# Designing a minibinder for a single-stranded DNA-binding protein

How can a small protein grip a surface that mixes exposed backbone, greasy side chains and charges? Backbone groups need hydrogen-bond partners, hydrophobic residues need covering, and charged ones are costly to pull out of water. Our target, a single-stranded DNA-binding protein from an unclassified Isoptericola, presents all three on a site built mostly of β-strands.

Target sequence: MNEVSITVGGFVGTKPTLNRSPNGVEWTTFRVASTRRVRDPRNGEWSDGQTLWFTVKSFRAGARNVAESLSQGDPVVVAGRLSTEEWVDKEGKDRWQLVIDANAVGPDATRGLARFTRVVDRADREADPEAGREPDRDAEREDLPEAADPWADPGARTPGADEEAEEPVPVGG

The starting binder has 75 residues, with three helices and a C-terminal strand: GSSEEEKAERFFRKFQRRMEEIARAARRLARQGASAAEIQKEMQKMLQEIFREFQAEGLPELFRKYFGIDIRIRQ

The predicted pose of the binder on its target:
């Protein structure tokens, strides 16, 4: 069976949330905004146009890494399988969203600096003891989220269970 | 120029409408008792049909250009 795959560059719109099922399966969810840039013909300045929102689900090995590596507002690239989900919101209205079942998630280094810390288990450390010696990234406090994000409180629910807002305000680019 | 921007806007609206149609179809299948796996398979089939149509019209190039989104059908 053929699949529809997608690669999206955008910004992390909600704090990535690590979930665990009762049988121990982990996955991370977050939302990504892909916003069209438009040029104002009156003054030549760039502004934001239409935004497409995607709910990203990262299963399998690395779900915890994704949740620990990304923060709201981060520039991101996501690759995976495209699908849709539907639910009925609290008002009884049918809602839908675009979903990416991710096989790769990474910071978009064309938009800023990123530091990588290798995750090494005990077997790998014994085989290559130098692999974990690189300096870790500098730990700086994350800035507080901007107050204008209308989806700032999705709670612990998956994005597929949340009421979808039509045009969320992305972190400025 | 501006005619490409109008084309991209029409493509954006068409894409949203077609994705909404797929979501409604998925809900109908769920109400009929289809499993999650069956629904996912049917949604992927509908997505492939829509993207083949868009490829024939040259529309995915506009999506990549104006949104930075690349969509492909994988075998």
């Amino acid at each position: 069976m053929n699949e529809v795959s997608i690669t999206v560059g955008g910004f992390v719109g909600t704090k990535p949330t690590l979930n665990r099922s009762p049988n121990g399966v982990e996955w991370t969810t977050f939302r990504v905004a892909s916003t069209r840039r438009v040029r104002d013909p009156r003054n030549g300045e760039w502004s934001d146009g239409q935004t497409l929102w995607f709910t990203v689900k990262s299963f399998r090995a690395g779900a915890r890494n994704v949740a620990e590596s990304l923060s709201q507002g981060d520039p991101v690239v996501v690759a995976g399988r495209l699908s849709t989900e539907e639910w009925v919101d609290k008002e009884g209205k049918d809602r839908w969203q675009l979903v990416i079942d991710a096989n790769a998630v990474g910071p978009d280094a064309t938009r800023g600096l990123a530091r990588f810390t290798r995750v090494v288990d005990r077997a790998d450390r014994e085989a290559d003891p130098e692999a974990g010696r690189e300096p870790d990234r500098d730990a700086e406090r994350e800035d507080l989220p901007e107050a204008a994000d209308p989806w700032a409180d999705p709670g612990a629910r998956t994005p597929g269970a949340d009421e979808e807002a039509e045009e969320p305000v992305p972190v400025g680019g | 120029g501006s005619s490409e921007e109008e084309k991209a806007e029409r493509f954006f609206r068409k894409f949203q409408r077609r994705m909404e149609e797929i979501a409604r179809a998925a809900r109908r299948l769920a109400r009929q008792g289809a499993s999650a796996a069956e629904i996912q398979k049917e949604m992927q089939k509908m997505l492939q049909e829509i993207f083949r149509e868009f490829q024939a019209e040259g529309l995915p190039e506009l999506f990549r250009k104006y949104f930075g989104i690349d969509i492909r059908i994988r075998q």

All structures and binding changes here are a computational model's predictions, not observations. Each variant is compared with the baseline, the best design up to that point.

## G68N and R74N

Binder G68, in the loop before the strand, only grazes target T7, V8 and G9. Binder R74 pairs its backbone with target E3 and rests on S5. Is substituting asparagine for both a neutral change?

No, it is predicted to be highly beneficial, and this becomes the baseline. N68 forms a backbone hydrogen bond with target G9, while N74 keeps the E3 pairing and hydrogen-bonds to S5. Securing both ends of the strand probably helps, though neither substitution is tested alone.

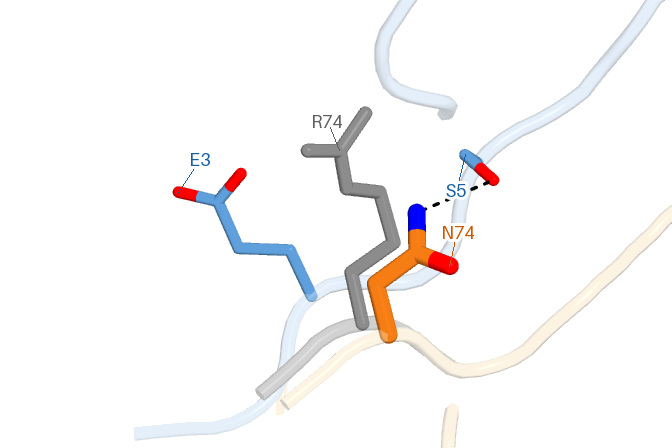
R74N beside target E3 and S5, with the old side chain gray, the new one orange and target residues blue. Each close-up shows one of several predicted models, with close polar atoms joined by dashes; the text goes by what most predictions agree on, which may be fewer bonds.

## F12H and Q48R

Binder F12 lies against target R36, and binder Q48 hydrogen-bonds to the backbone of target N2. Should F12H with Q48R go into an affinity-maturation round?

No, the pair seems to undermine predicted binding badly. H12 sits against target Q50 and L52 and bonds to the T51 backbone, while R48 leaves N2 for V4. Placing a more polar ring and a charge beside hydrophobic residues may be the cost.

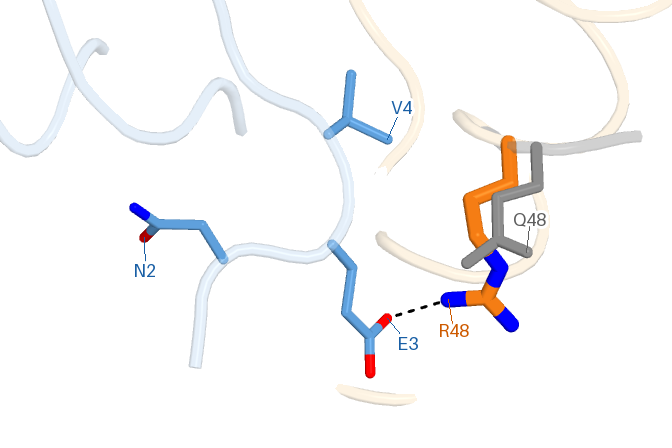
Q48R with target N2, E3 and V4.

## Q16V and N74H

Binder Q16 hydrogen-bonds to target Q50 and touches L52 and W96, while binder N74 bonds to target E3 and S5. If the baseline acquires Q16V and N74H, which way does binding move?

Probably nowhere: the prediction stays flat, and the baseline stands. V16 gives up the Q50 bond but touches target W96 and V171. H74 preserves both of asparagine's interactions, suggesting that either polar side chain can serve here.

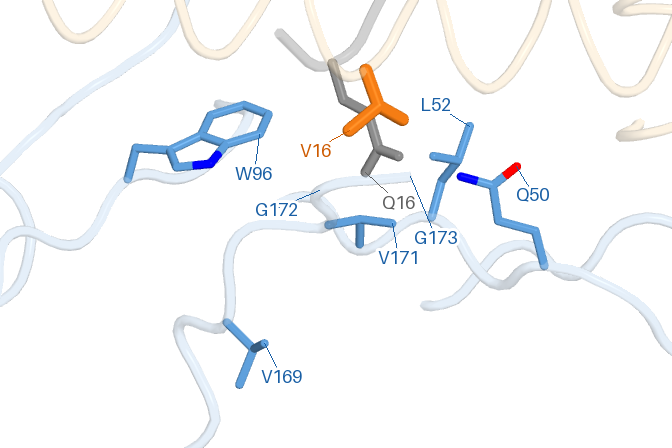
Q16V with target Q50, L52, W96 and the C-terminal residues around V171.

## L47S and I69F

Binder L47 covers target V4, and binder I69 nestles among target I6, V8 and F54. Suppose we are considering ordering L47S with I69F: does it bind better or worse?

Far worse, the model predicts, and it cannot place the binder reliably. With no trustworthy contacts, we can only infer that serine strips away hydrophobic cover, that phenylalanine crowds its patch, or both.

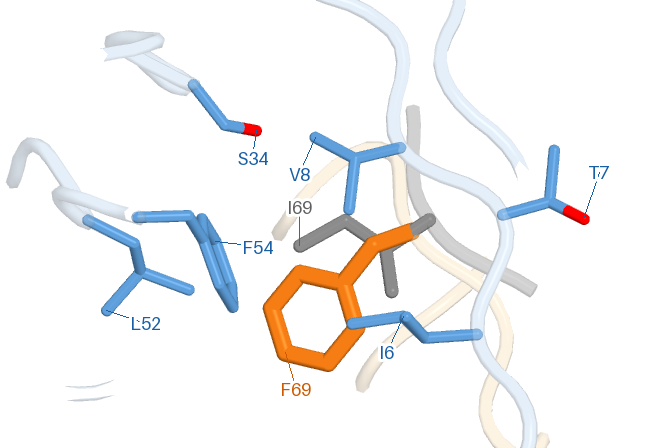
I69F with target residues including I6, V8 and F54.

## A30V and F63Y

Binder A30 has no consistent target contact, while binder F63 rests on target L52. Are A30V and F63Y neutral together?

No, they are predicted to be severely detrimental, leaving no dependable bound structure. A buried tyrosine hydroxyl or a bulkier valine could disturb packing, but there are no contacts to settle the matter.

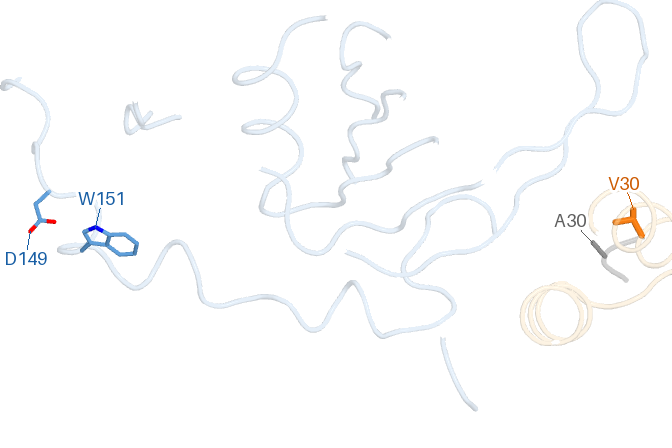
A30V with target D149 and W151.

## M43K and Q48V

On the binder's second helix, M43 lies against target S83 and T84, and Q48 bonds to the target N2 backbone. Do M43K and Q48V belong in a maturation round?

Yes, they seem to boost predicted binding, and both join the baseline. K43 forms a salt bridge with target E86 and a hydrogen bond to the T84 backbone. V48 fits against target N2 and E3. Lysine plausibly suits this acidic spot, although valine may share the credit.

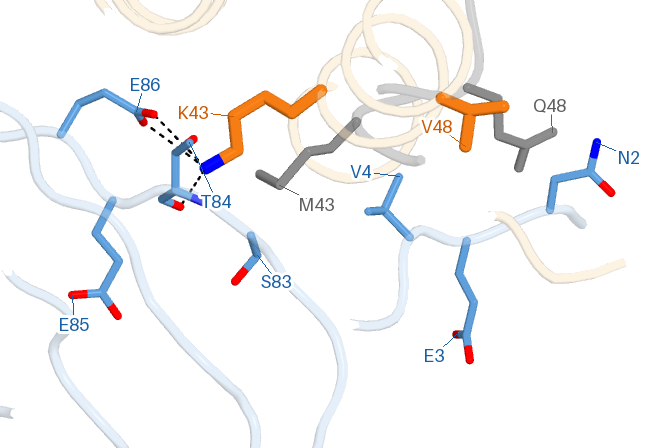
Q48V and M43K with target N2 to V4 and S83 to E86.

## Q44M and R52D

Binder Q44 hydrogen-bonds to the backbone of target L82, while binder R52 only brushes target N2. Where would Q44M and R52D take binding?

Downward, most likely, so the baseline holds. M44 merely skims target N2, L82 and S83, and D52 makes no lasting contact. Methionine cannot replace glutamine's hydrogen bond, a likely cause, though the charge reversal could also matter.

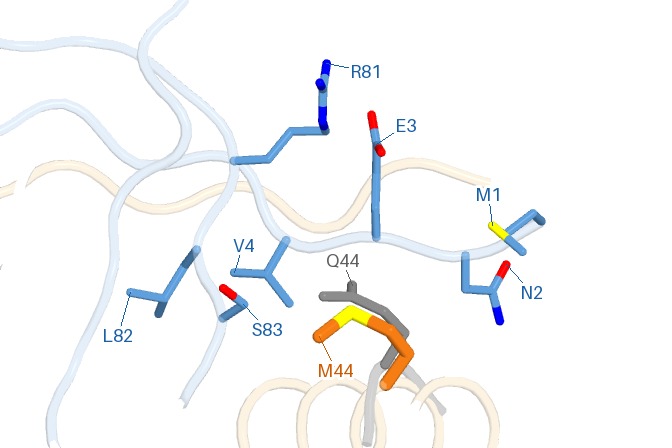
Q44M with target M1 to V4 and R81 to S83.

## E5S and I73V

Binder E5 bonds to the backbone of target R39, and binder I73 hardly reaches target E3. Would a design ordered with E5S and I73V bind better or worse?

Neither: predicted binding is about the same, and both are set aside. S5 loses the bond and grazes target R36 and V38, while V73 stays marginal. Both positions appear peripheral.

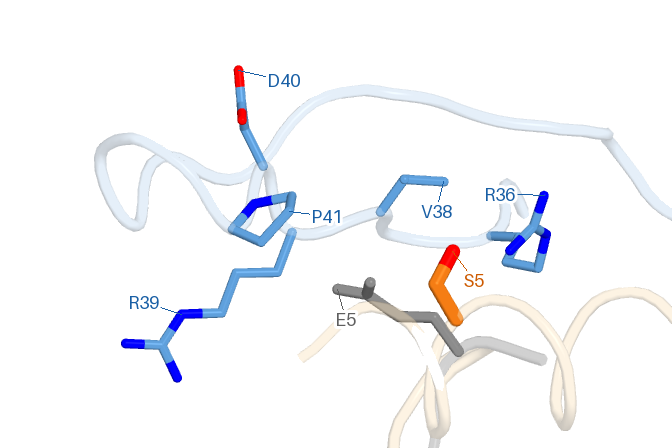
E5S with target R36 and V38 to P41.

## A8M and E9A

Binder A8 lightly touches target R36, and binder E9 hydrogen-bonds to target Q50. Is A8M with E9A a neutral change?

Yes, neutral in the model, so the baseline is unchanged. M8 settles against target R36, while A9 loses contact. The added packing may offset the lost bond, or neither may matter much.

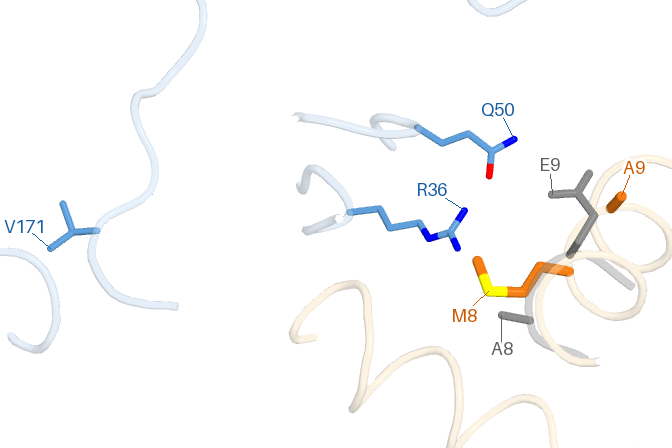
E9A and A8M with target R36, Q50 and V171.

## R27Q and F67Y

Binder R27 forms a salt bridge with target D94 and bonds to the R95 backbone. Binder F67 lies against target R36 and L52, its backbone bonded to S34. Should R27Q and F67Y go forward for maturation?

They are optional: predicted binding seems unaffected, and we keep the baseline. Q27 still touches target D94 but loses both polar interactions. Y67 retains phenylalanine's contacts and adds others, including a bond to the target Q50 backbone. An aromatic ring seems sufficient here, though gains and losses could be cancelling.

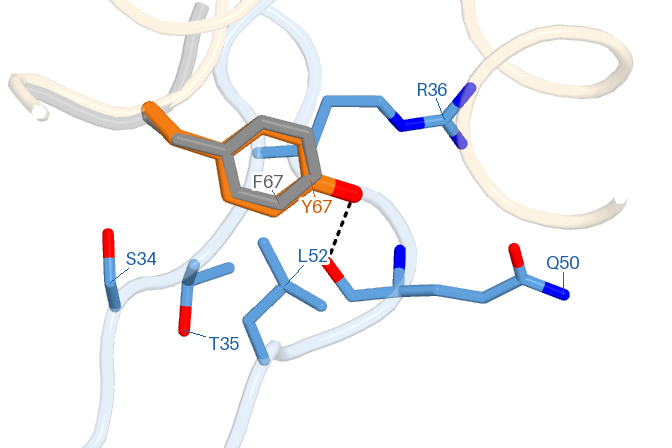
F67Y with target S34, T35, R36, Q50 and L52.

## F63I and F67R

Binder F63 and F67 both cover target L52. In which direction would F63I and F67R push binding?

Downward, the model expects. I63 no longer holds a target contact, and R67 leaves L52 despite bonding to the target backbone at S34 and Q50. Those bonds apparently cannot repay the loss of aromatic packing.

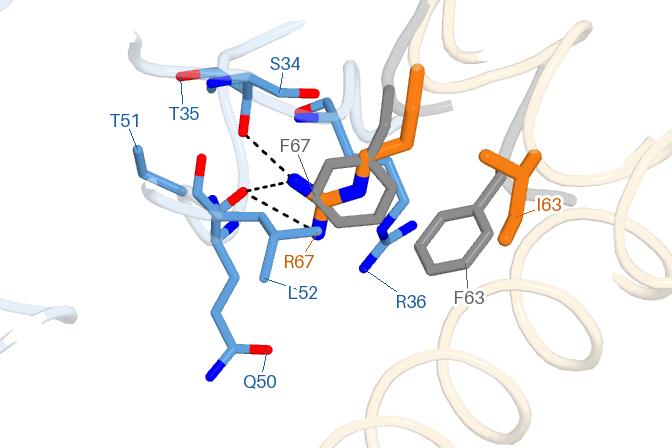
F67R and F63I with target S34 to R36 and Q50 to L52.

## E5D and E20K

Binder E5 bonds to the target R39 backbone, while binder E20 just reaches target W96. If we order E5D with E20K, should we expect better or worse binding?

Neither, by prediction, and the baseline stays. D5 forms a salt bridge with target R36, and K20 leans on W96. These contacts may be too exposed to water to add much.

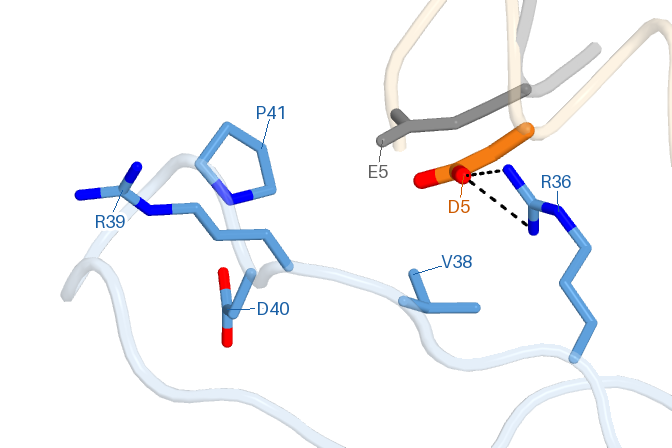
E5D with target R36 and V38 to P41.

## L47V and I69L

Binder L47 touches target V4 and L82, and binder I69 touches target I6, V8 and F54. Is L47V with I69L neutral?

No, it is predicted to be detrimental. V47 loses target L82, and L69 loses I6. Alongside the earlier serine and phenylalanine variant, this suggests that shape matters as well as hydrophobicity, though these two positions never change separately.

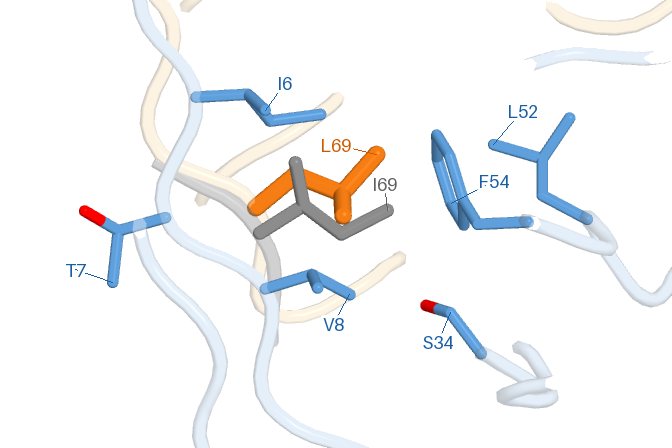
I69L with target residues including I6, V8 and F54.

## K43N and R72Q

Binder K43 engages target E86 and the T84 backbone, while binder R72 pairs backbone to backbone with target S5. Do K43N and R72Q merit a place in maturation?

No, they seem to weaken predicted binding. N43 hydrogen-bonds to target E86 but loses the salt bridge and the T84 bond. Q72 keeps its pairing, making the shorter, uncharged residue at 43 the likelier cause.

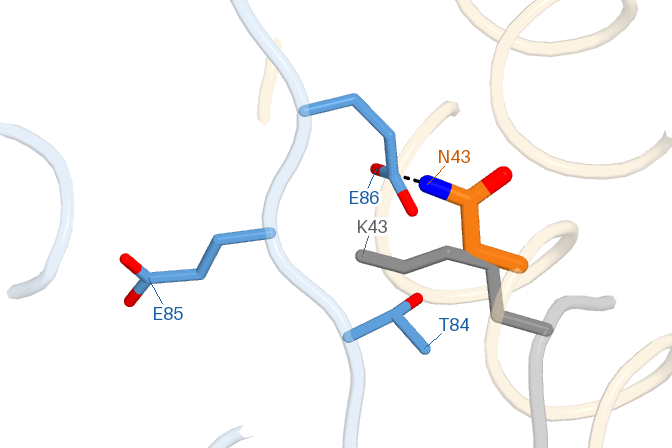
K43N with target T84, E85 and E86.

## Y66K and I71V

Binder Y66 rests on target R36, and binder I71 on target I6. If the baseline takes on Y66K and I71V, where does binding go?

Upward, most likely, and this becomes the baseline. K66 and V71 touch the same partners as before. Elsewhere, binder E5 gains a salt bridge with target R36 and binder E9 loses its bond to target Q50. The contacts do not clearly explain the improvement.

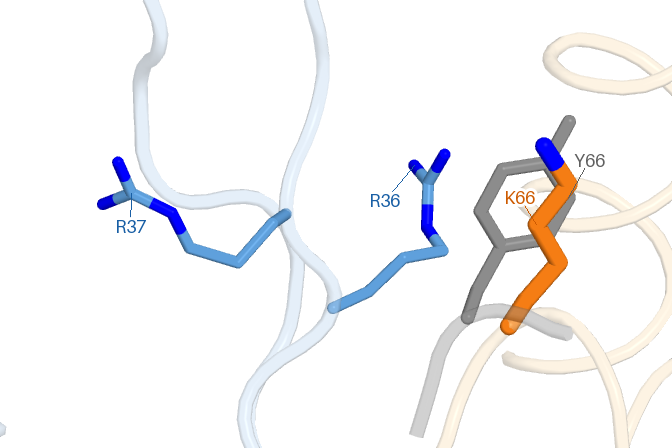
Y66K with target R36 and R37.

## I50V and R72S

Binder I50 has no persistent target contact, and binder R72 pairs with the target S5 backbone. Is a design with I50V and R72S a better or worse binder to order?

Neither: the prediction is about the same, so the baseline remains. V50 stays off the target and S72 keeps the pairing. Position 72 seems to work through its backbone, which further implicates K43N in the earlier drop.

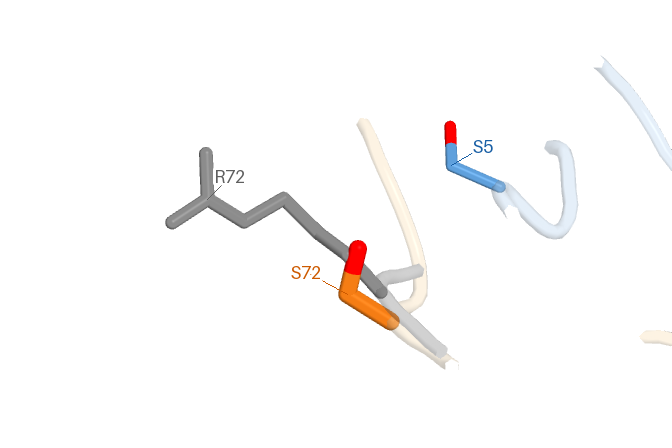
R72S with target S5.

## K66D and F67N

Binder K66 and F67 both touch target R36, and F67 also covers target L52. Are K66D and F67N neutral for binding?

No, the model finds them detrimental. D66 gains a salt bridge with target R36 and a backbone bond with R37, while N67 adds bonds to S34. However, L52 loses its contact with position 67, and binder E5 loses its bridge to target R36. As with F67R, extra polar contacts seem a poor trade for the ring.

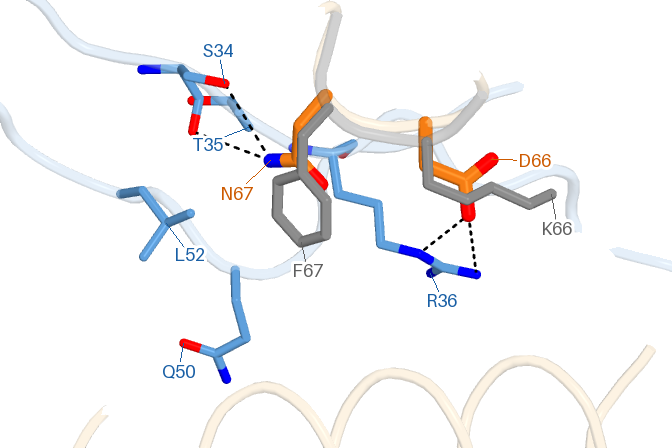
F67N and K66D with target S34, T35, R36, Q50 and L52.

## What this target wants from a binder

The best design carries M43K, Q48V, Y66K, G68N, I71V and R74N. It is predicted to bind far better than the start, with a confidently modelled interface.

Final sequence: GSSEEEKAERFFRKFQRRMEEIARAARRLARQGASAAEIQKEKQKMLVEIFREFQAEGLPELFRKKFNIDVRINQ

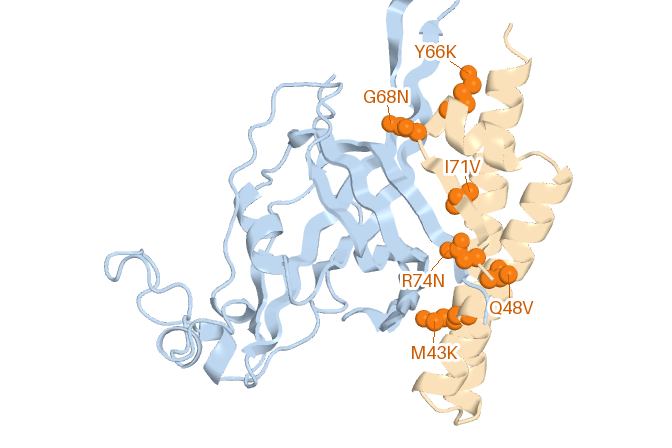
The final complex, with the target pale blue, the binder pale orange and side chains that differ from the start as orange spheres.

The predictions favor a binder strand whose backbone, at 68, 70, 72 and 74, pairs with target G9, T7, S5 and E3. Asparagine suits 68, asparagine or histidine suits 74, and the side chain at 72 appears flexible in identity.

For hydrophobic cover, they favor binder I69 against target I6, V8 and F54, binder V71 against target I6, and binder L47 against target V4 and L82. Near target L52, they favor phenylalanine at binder 12 and 63 and an aromatic ring at 67. Binder F15, M19 and F51 add packing but are never varied.

The preferred polar anchors are lysine at binder 43 for target E86 and glutamine at 44 for the target L82 backbone. The best design also has valine at 48 and lysine at 66, for less clear reasons.

Since substitutions always come in pairs, individual assignments remain inferences. Still, the predictions argue against reshaping 47 and 69, replacing the rings at 12, 63 and 67 with polar or smaller residues, and putting arginine at 48. Extra hydrogen bonds and salt bridges are not expected to compensate for lost hydrophobic packing.